# Single replacements at the interface between an antibody Fv and a bacterial virulence protein

A serine near the end of a helix is the most distinctive residue of this site on the target, a bacterial virulence protein, because both chains of the starting antibody Fv form hydrogen bonds to it. All structures and changes in binding described here are computed, and none is confirmed by measurement.

Target sequence: MIKSIDHIVLTAQNIEQTITFYCDVLEMQLETFAPPDGSPARQALKFGNQKINLHDAKAPYVPHAKNPTSGAIDICFLSDLSIQEWIKRFGSHNIPIENGPVQKTGATGPLMSIYVRDPDGSLIEISNQI

Starting design: VH: QVQLQESGPGLVKPSETLSLTCTVSGFSVSKYQWHWVRQAPGKGLEWLGVIDAFRDTNYNTPFTSRLTISVDTSKNQFSLKLSSVTAADTAVYYCARLNGLNGEHWGQGTLVTVSS VL: EIVLTQSPDFQSVTPKEKVTITCRASQSVGSNLHWYQQKPDQSPKLLIKHGVLLASGIPSRFSGSGSGTDFTLTINSLEAEDAATYYCQQRTYDFSTFGQGTKLEIK

Predicted structure:
């Protein structure tokens, strides 16, 4: 039985800019793993009990999605930080709110959501459960 | 290109208020977080505080009763006031934009001496 | 309050040597630890972000490692221009602290 999503993969055009957005703005944690065989270090973004593994669009790790394309993720994150606080944080990083606040239907009930773009144009929804 | 420049008196008498201004070029002062950091002669860097795009501030604990950071959007500036200064407040004061997708920027720093 | 303690406070080094500087946080900062270089009479310059990311324009001889409470800045094959004071910094959205600094001098 499937219980939850453990992780997803995000393909980034510029790994440094992607990490800056997700770690500085969304306050996720960077995890770096150096493989014992000397291959390049791998990086992930950790939050809660989940993570996002990062692939460089120029050299995605094998195996990868059929079309490992930057800007291709559309994802909603839940947060206990209020939407008004998120609007403040995005403004302090000069990140436009593309849409919202707007009510949406979430997996477990209604959400109040705002939408921004990550550095590659992936659509990021930040939501409070209501 | 973003540039930051500190200005203000280089000499302040004890018990008075130290007042500095950071002039921002290339970006709007109303869109980012802006920091003050100081460095006493021969000592390390000390973070003083921050003001965000919505004028909310947070100050390092030793300074909460003496420090005010504010913004003047008409002049594209942000400012520091530190009240009741002593010789211990003698330092080089830096303004900075830290973190962010648009890079880090520091002013050149200005020395403020607290002396009779 | 998060206290950052660097080691050593001072080191005199020969060009071409490998140099290691450590930063220990009094509690976990996750990956929110950054490294700065400051030369005399200059503003601090960002070297490493989030413990491991080389900042734009920084030579590849600089590297960082660690997470949580223990972080390391490494200079592989030191050059004369690397004589400076090095600081670690932690920060959140609205708060920051710096380590006390590590001064490197060239013999």
């Amino acid at each position: 039985m499937i219980k939850s999503i453990d992780h997803i993969v995000l393909t980034a055009q510029n790994i440094e800019q992607t990490i800056t957005f997700y770690c500085d703005v969304l306050e996720m944690q960077l995890e770096t793993f150096a493989p014992p065989d000397g291959s390049p270090a791998r990086q992930a973004l950790k939050f809660g009990n989940q993570k996002i593994n990062l692939h460089d669009a120029k050299a995605p790790y094998v195996p990868h999605a059929k079309n490992p394309t930057s800007g291709a993720i559309d994802i909603c994150f839940l947060s206990d930080l209020s939407i008004q606080e998120w609007i403040k944080r995005f403004g302090s990083h000069n990140i436009p709110i593309e849409n919202g606040p707007v009510q949406k239907t979430g997996a477990t009930g209604p959400l109040m959501s705002i939408y921004v773009r990550d550095p590659d144009g992936s659509l990021i929804e930040i939501s409070n459960q209501i | 290109q973003v540039q930051l420049q500190e200005s203000g008196p280089g000499l302040v008498k004890p018990s008075e208020t130290l007042s500095l201004t950071c002039t921002v070029s290339g970006f709007s002062v109303s869109k980012y977080q802006w920091h003050w950091v100081r460095q006493a002669p021969g000592k390390g860097l000390e973070w003083l505080g921050v003001i965000d795009a919505f004028r909310d501030t947070n100050y390092n604990t030793p300074f909460t009763s003496r420090l005010t950071i504010s913004v003047d959007t008409s002049k594209n500036q942000f400012s520091l006031k530190l009240s009741s200064v002593t010789a211990a407040d003698t330092a080089v004061y830096y303004c900075a934009r830290l973190n962010g997708l648009n890079g880090e920027h520091w002013g050149q720093g200005t020395l403020v001496t607290v002396s009779s | 309050e998060i206290v950052l303690t660097q080691s050593p406070d001072f080191q005199s080094v020969t060009p071409k040597e490998k140099v290691t500087i450590t930063c220990r946080a009094s509690q976990s900062v996750g990956s929110n630890l950054h490294w700065y270089q400051q030369k005399p009479d200059q503003s601090p310059k960002l070297l490493i972000k989030h413990g491991v990311l080389l900042a734009s324009g920084i030579p590849s001889r600089f590297s960082g490692s660690g997470s949580g409470t223990d972080f390391t800045l490494t200079i592989n094959s030191l050059e004369a221009e690397d004589a400076a004071t090095y600081y670690c910094q932690q920060r959140t959205y609205d708060f920051s602290t710096f380590g006390q600094g590590t001064k490197l001098e060239i013999k």

Binder residues carry the prefix VH or VL, and unprefixed residues belong to the target. Numbering is sequential along each chain and follows no antibody scheme. Each design makes one replacement in the current lead, initially the starting design.

## 1. VL K49T

One would expect the VL K49T variant to bind the target far more weakly than the current lead. This framework lysine forms a salt bridge with E16 and a hydrogen bond to T20, both on one helix. With threonine, the complex cannot be modelled reliably, so its contacts are unknown. A short, neutral side chain presumably lacks the reach and charge to pair with the glutamate.

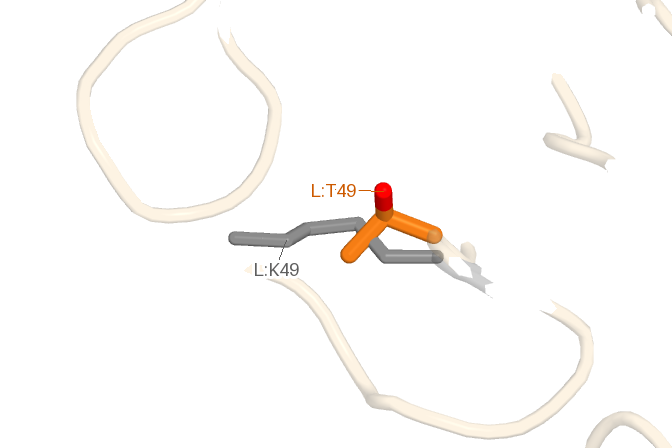
VL K49T, with the old binder laid onto the new pose, the old side chain gray and the new one orange; target residues, otherwise blue, are too distant to be drawn. Here and below, any dashes link polar atoms that lie close in one sampled model; the description keeps to bonds found in a majority of the models.

## 2. VL S56T

For the binder, VL S56T makes no appreciable difference to predicted binding. Serine and threonine at this CDR-L2 position both only graze E16, so the added methyl group appears to have little to act on. Serine stays.

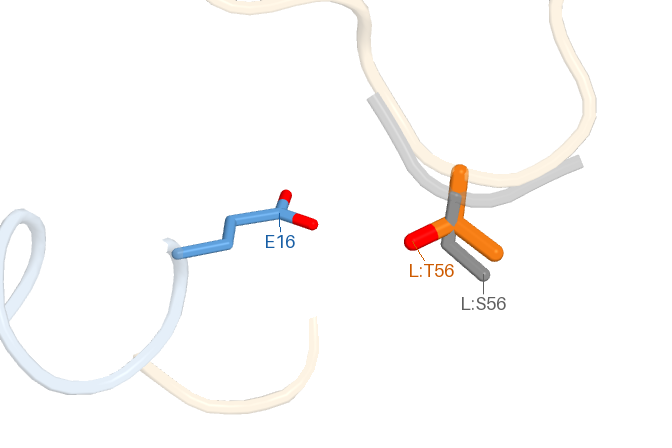
VL S56T beside target E16.

## 3. VH G100P

The VH G100P variant is predicted to bind the target worse than the current lead. The CDR-H3 glycine lightly touches T20, D24 and H93. Proline rests against D24, and VH Y32 gains a backbone hydrogen bond with S92. These added contacts do not explain the decline, although proline may restrict a loop that needs glycine's flexibility. The replacement is dropped.

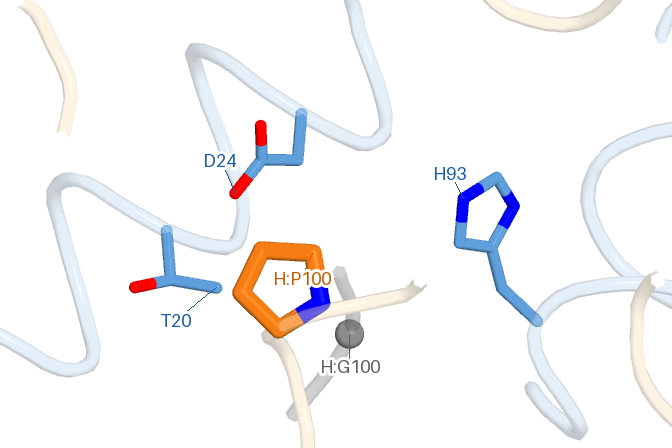
VH G100P with target T20, D24 and H93.

## 4. VH Y32H

Against the target, the VH Y32H variant is computed to perform on par with the current lead. The CDR-H1 tyrosine lies against N94 and hydrogen-bonds to it. Histidine contacts H93 instead, while VH K31 gains a backbone hydrogen bond with N94. The exchange seems roughly even, and tyrosine is retained.

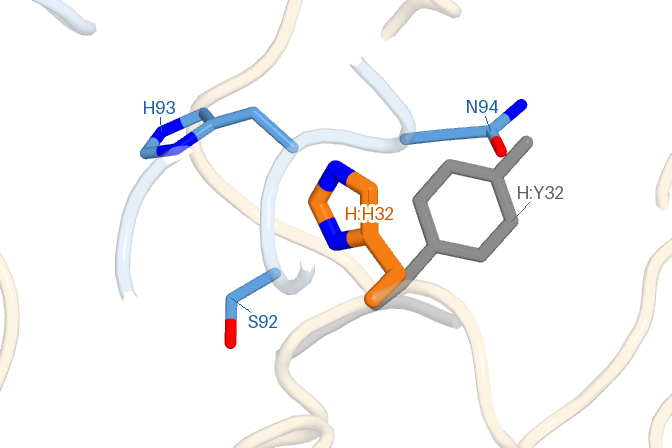
VH Y32H with target S92, H93 and N94.

## 5. VH F54E

One would expect the VH F54E variant to bind about as tightly as the current lead. The CDR-H2 phenylalanine covers I87 and K88, whereas glutamate keeps only K88. Elsewhere, VH N99 gains a hydrogen bond to H93. That bond, or a negative charge near the target lysine, may offset the lost hydrophobic contact. The lead is unchanged.

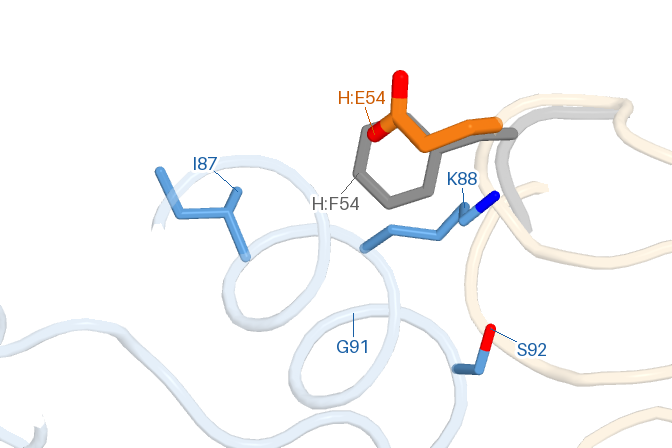
VH F54E with target I87, K88, G91 and S92.

## 6. VL V52T

In the prediction, VL V52T makes the binder engage the target better. The CDR-L2 valine only brushes L30, T32 and Q43, all on strands. Threonine settles against T32 and hydrogen-bonds to it, and the neighbouring VL L53 gains contact with E16. Because the two side chains are similar in size, the likely benefit is a hydroxyl group placed opposite a polar partner. This design becomes the current lead.

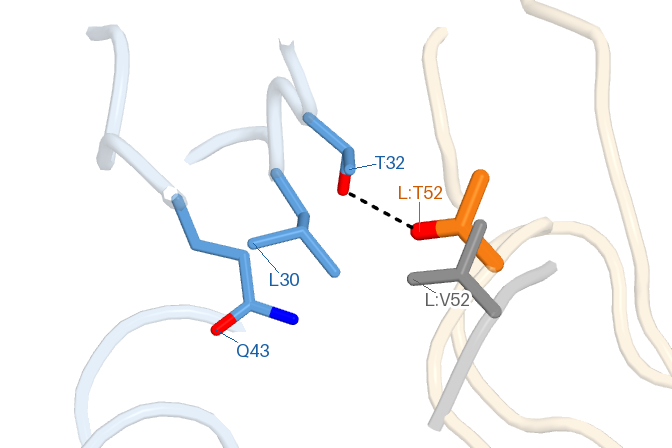
VL V52T with target L30, T32 and Q43.

## 7. VH K31T

The VH K31T variant is modelled as binding worse than the current lead. In that lead, the CDR-H1 lysine lies along N94, and their backbones share a hydrogen bond. Threonine keeps the contact but loses the bond, and VH Q33 no longer rests on S92. Branching close to the backbone may shift the loop. Lysine is kept.

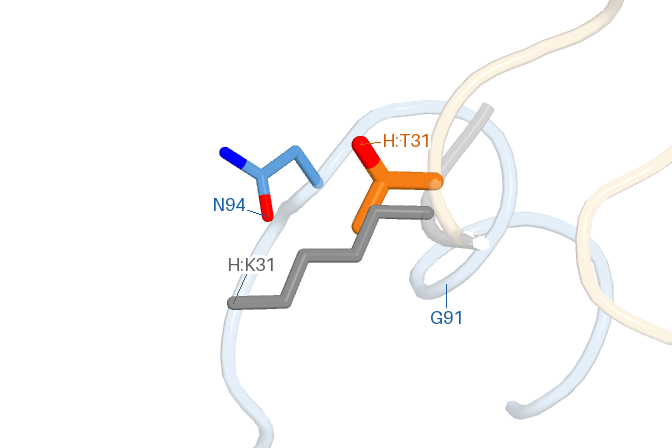
VH K31T with target G91 and N94.

## 8. VL S56N

Against the target, the VL S56N variant is predicted to match the current lead. Asparagine, like serine and threonine, makes only glancing contact with E16. This part of CDR-L2 seems indifferent to which small polar residue it carries, and serine remains.

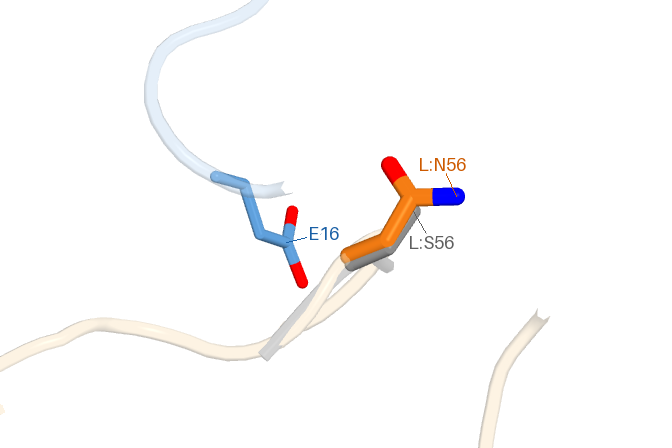
VL S56N beside target E16.

## 9. VH N99D

One would expect the VH N99D variant to hold the target about as tightly as the current lead does. The CDR-H3 asparagine skims D24. Aspartate hydrogen-bonds to H93, and VH N102 gains a bond to that histidine's backbone. The new bonds bring no evident benefit, perhaps because a negative charge near D24 carries a cost. The replacement is not carried forward.

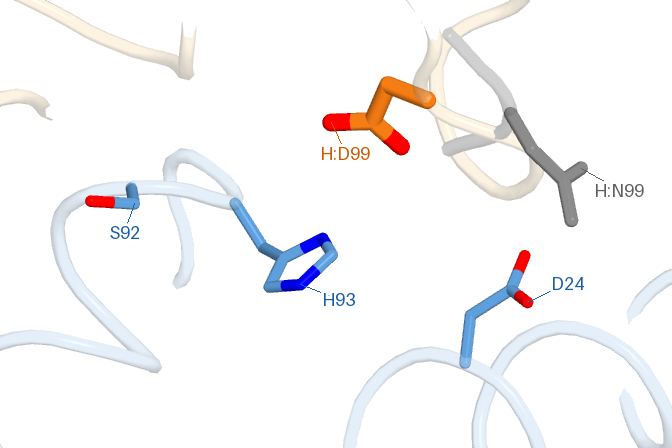
VH N99D with target D24, S92 and H93.

## 10. VL Y93V

For the binder, VL Y93V means much worse predicted binding. The CDR-L3 tyrosine lies across R89 and S92 and hydrogen-bonds to the serine. Valine reaches only R89, and VH A53 also loses its packing against S92. New hydrogen bonds from VH K31 to N94 and VH Y32 to S92 do not compensate. Valine is probably too short to cover this helix face, and the lead keeps tyrosine.

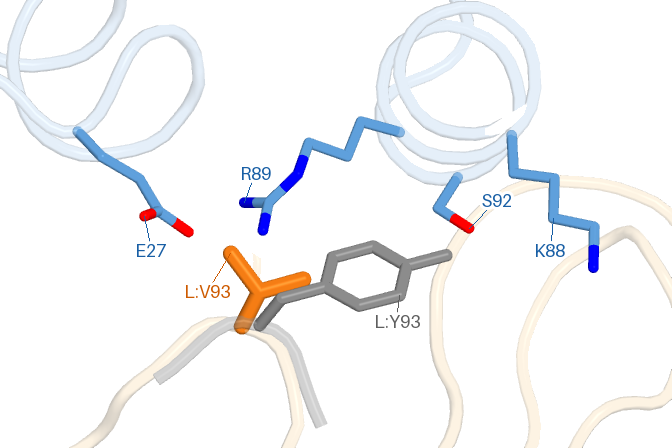
VL Y93V with target E27, K88, R89 and S92.

## 11. VH L101P

The VH L101P variant is computed to bind worse than the current lead. The CDR-H3 leucine sits on a largely hydrophobic patch formed by T20, F21 and I95, whereas proline makes no lasting target contact. Other contacts rearrange: VH Y32 trades its bond to N94 for one to S92, VH Q33 leaves S92, and VH F54 and VL Y93 pick up G91 and H93, respectively. Uncovering the patch is the likely cost, and proline is set aside.

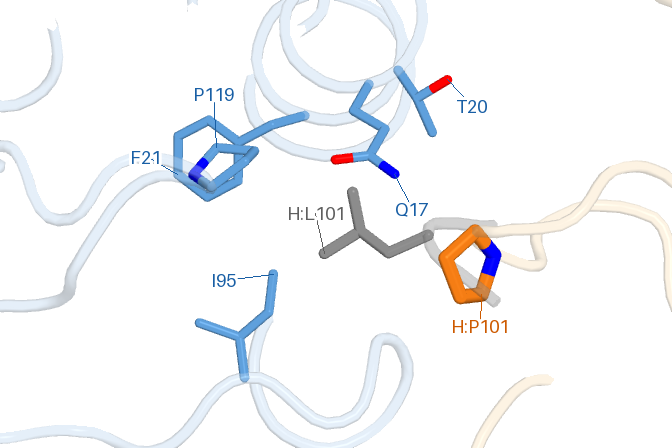
VH L101P with target Q17, T20, F21, I95 and P119.

## 12. VL Y93E

Against the target, the VL Y93E variant is predicted to perform far worse than the current lead. Glutamate gives up tyrosine's packing and hydrogen bond at S92. It contacts R89 and H93, forming a salt bridge with the first and a hydrogen bond to the second, while VH K31 gains a bond to N94. These polar interactions apparently cannot substitute for an aromatic ring against S92. Tyrosine stays.

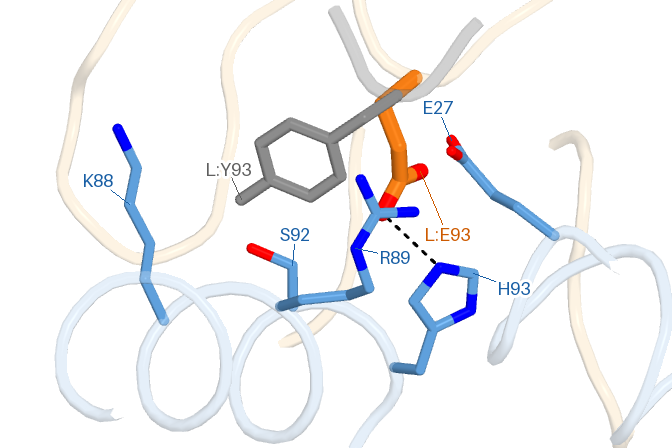
VL Y93E with target E27, K88, R89, S92 and H93.

## 13. VH L101W

One would expect the VH L101W variant to bind the target more tightly than the current lead. Tryptophan keeps leucine's contacts with T20, F21 and I95 and extends to Q17, V25, H93 and P119. Nearby, VH N99 hydrogen-bonds to H93, and VH N102 rests against that histidine and bonds to its backbone, although VL K49 loses its bond to T20. The broad indole ring appears to fill a space between helices that leucine occupies only partly and proline leaves empty. This design, which retains VL V52T, becomes the current lead.

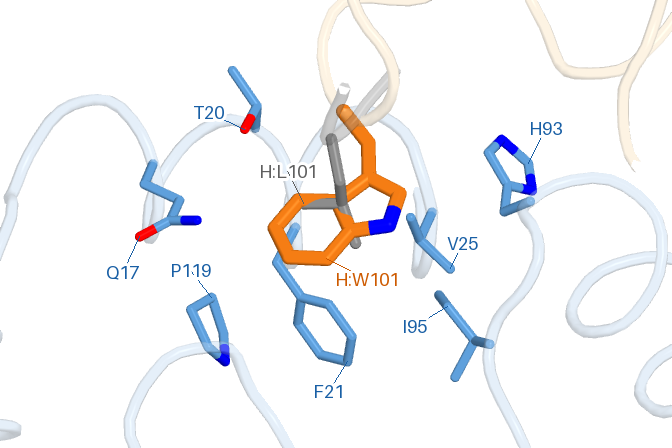
VH L101W with target Q17, T20, F21, V25, H93, I95 and P119.

## 14. VL Y93F

In the prediction, VL Y93F makes the binder hold the target less well. In the current lead, tyrosine contacts R89, S92 and H93, hydrogen-bonds to S92 and bonds through its backbone to E27. Phenylalanine keeps only the packing against R89 and S92, and VH K31 loses contact with N94. The decline is smaller than with valine or glutamate, suggesting that both ring and hydroxyl contribute. The replacement is dropped.

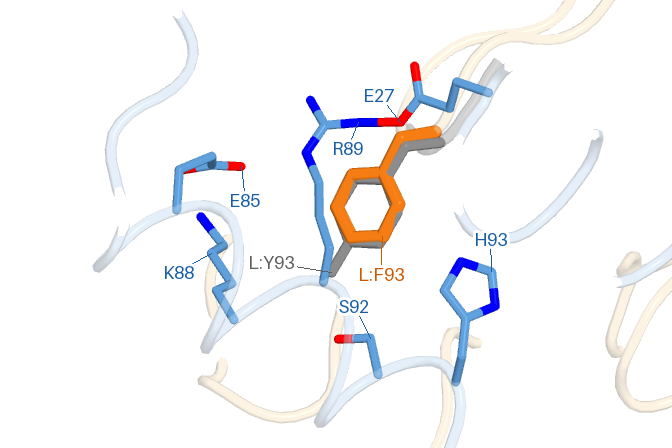
VL Y93F with target E27, E85, K88, R89, S92 and H93.

## 15. VH A53V

The VH A53V variant is predicted to bind far worse than the current lead. The CDR-H2 alanine sits against S92 and hydrogen-bonds to it through the backbone. Valine yields no trustworthy model of the complex, so any explanation is tentative, but its two extra methyl groups may not fit at so close an approach. Alanine is retained.

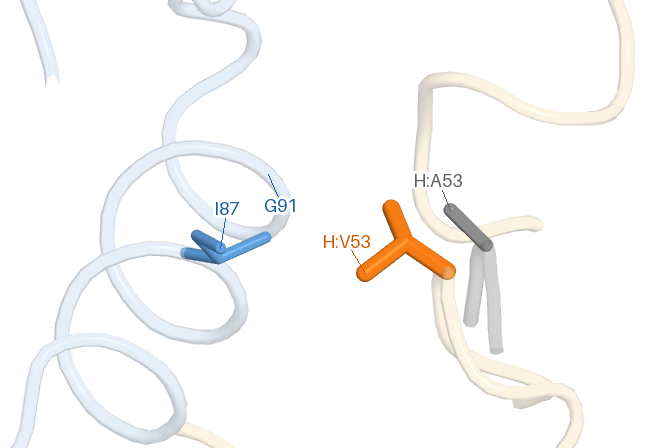
VH A53V with target I87 and G91, the old binder laid onto the new pose.

## 16. VL D94Y

Against the target, the VL D94Y variant is computed to perform far worse than the current lead. The CDR-L3 aspartate has no persistent target contact, and the tyrosine variant cannot be placed with confidence, so contacts do not explain the result. Aspartate might support the loop that presents VL Y93, or the new ring might be too bulky. The lead is unchanged.

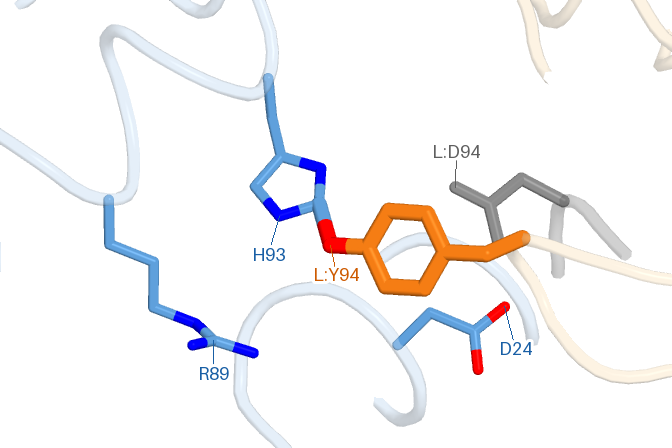
VL D94Y with target D24, R89 and H93, the old binder laid onto the new pose.

## 17. VL N32K

One would expect the VL N32K variant to bind about as tightly as the current lead. The CDR-L1 asparagine scarcely reaches Q29. Lysine lies along E27 and hydrogen-bonds to the backbones of C23 and M28, but VL S31 loses its packing against Q29, and VL Y93 its backbone bond to E27. Gains and losses seem to cancel, and asparagine stays.

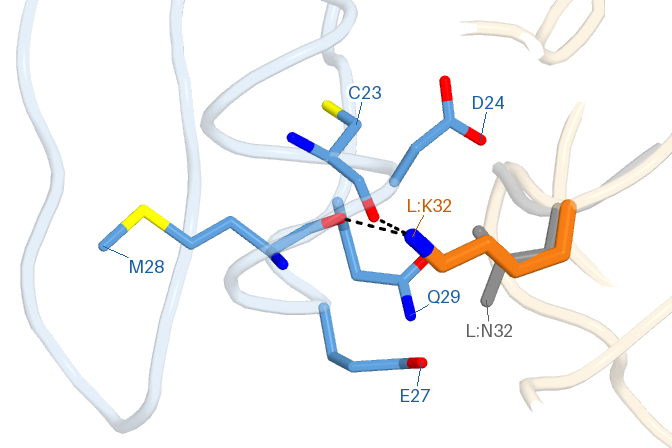
VL N32K with target C23, D24, E27, M28 and Q29.

## What the target asks of a binder

The best design overall is design 13, which combines VL V52T and VH L101W. It is predicted to bind far better than the starting design, and its interface is modelled with confidence.

Final design: VH: QVQLQESGPGLVKPSETLSLTCTVSGFSVSKYQWHWVRQAPGKGLEWLGVIDAFRDTNYNTPFTSRLTISVDTSKNQFSLKLSSVTAADTAVYYCARLNGWNGEHWGQGTLVTVSS VL: EIVLTQSPDFQSVTPKEKVTITCRASQSVGSNLHWYQQKPDQSPKLLIKHGTLLASGIPSRFSGSGSGTDFTLTINSLEAEDAATYYCQQRTYDFSTFGQGTKLEIK

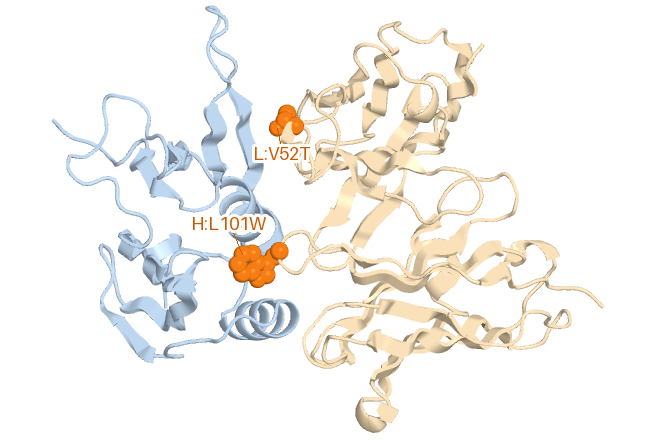
The whole final complex, with the target pale blue, the binder pale orange and the side chains that differ from the start as orange spheres.

The predictions favor a large aromatic side chain, tryptophan, at VH 101 over the patch around F21 and I95, and a small hydroxyl-bearing one, threonine, at VL 52 opposite T32. Around S92, they favor tyrosine at VL 93, with both ring and hydroxyl, and the compact alanine at VH 53. Lysine is preferred to threonine at VL 49, where it pairs with E16, and at VH 31, beside N94.

They disfavor proline at VH 100 or VH 101, and tyrosine in place of VL D94, even though that aspartate makes no lasting target contact. The replacements tried at VL 32, VL 56, VH 32, VH 54 and VH 99 are tolerated without benefit. An extra hydrogen bond or salt bridge is therefore not sufficient in itself: the predictions favor additions that keep the hydrophobic patch covered and the contacts with S92 intact.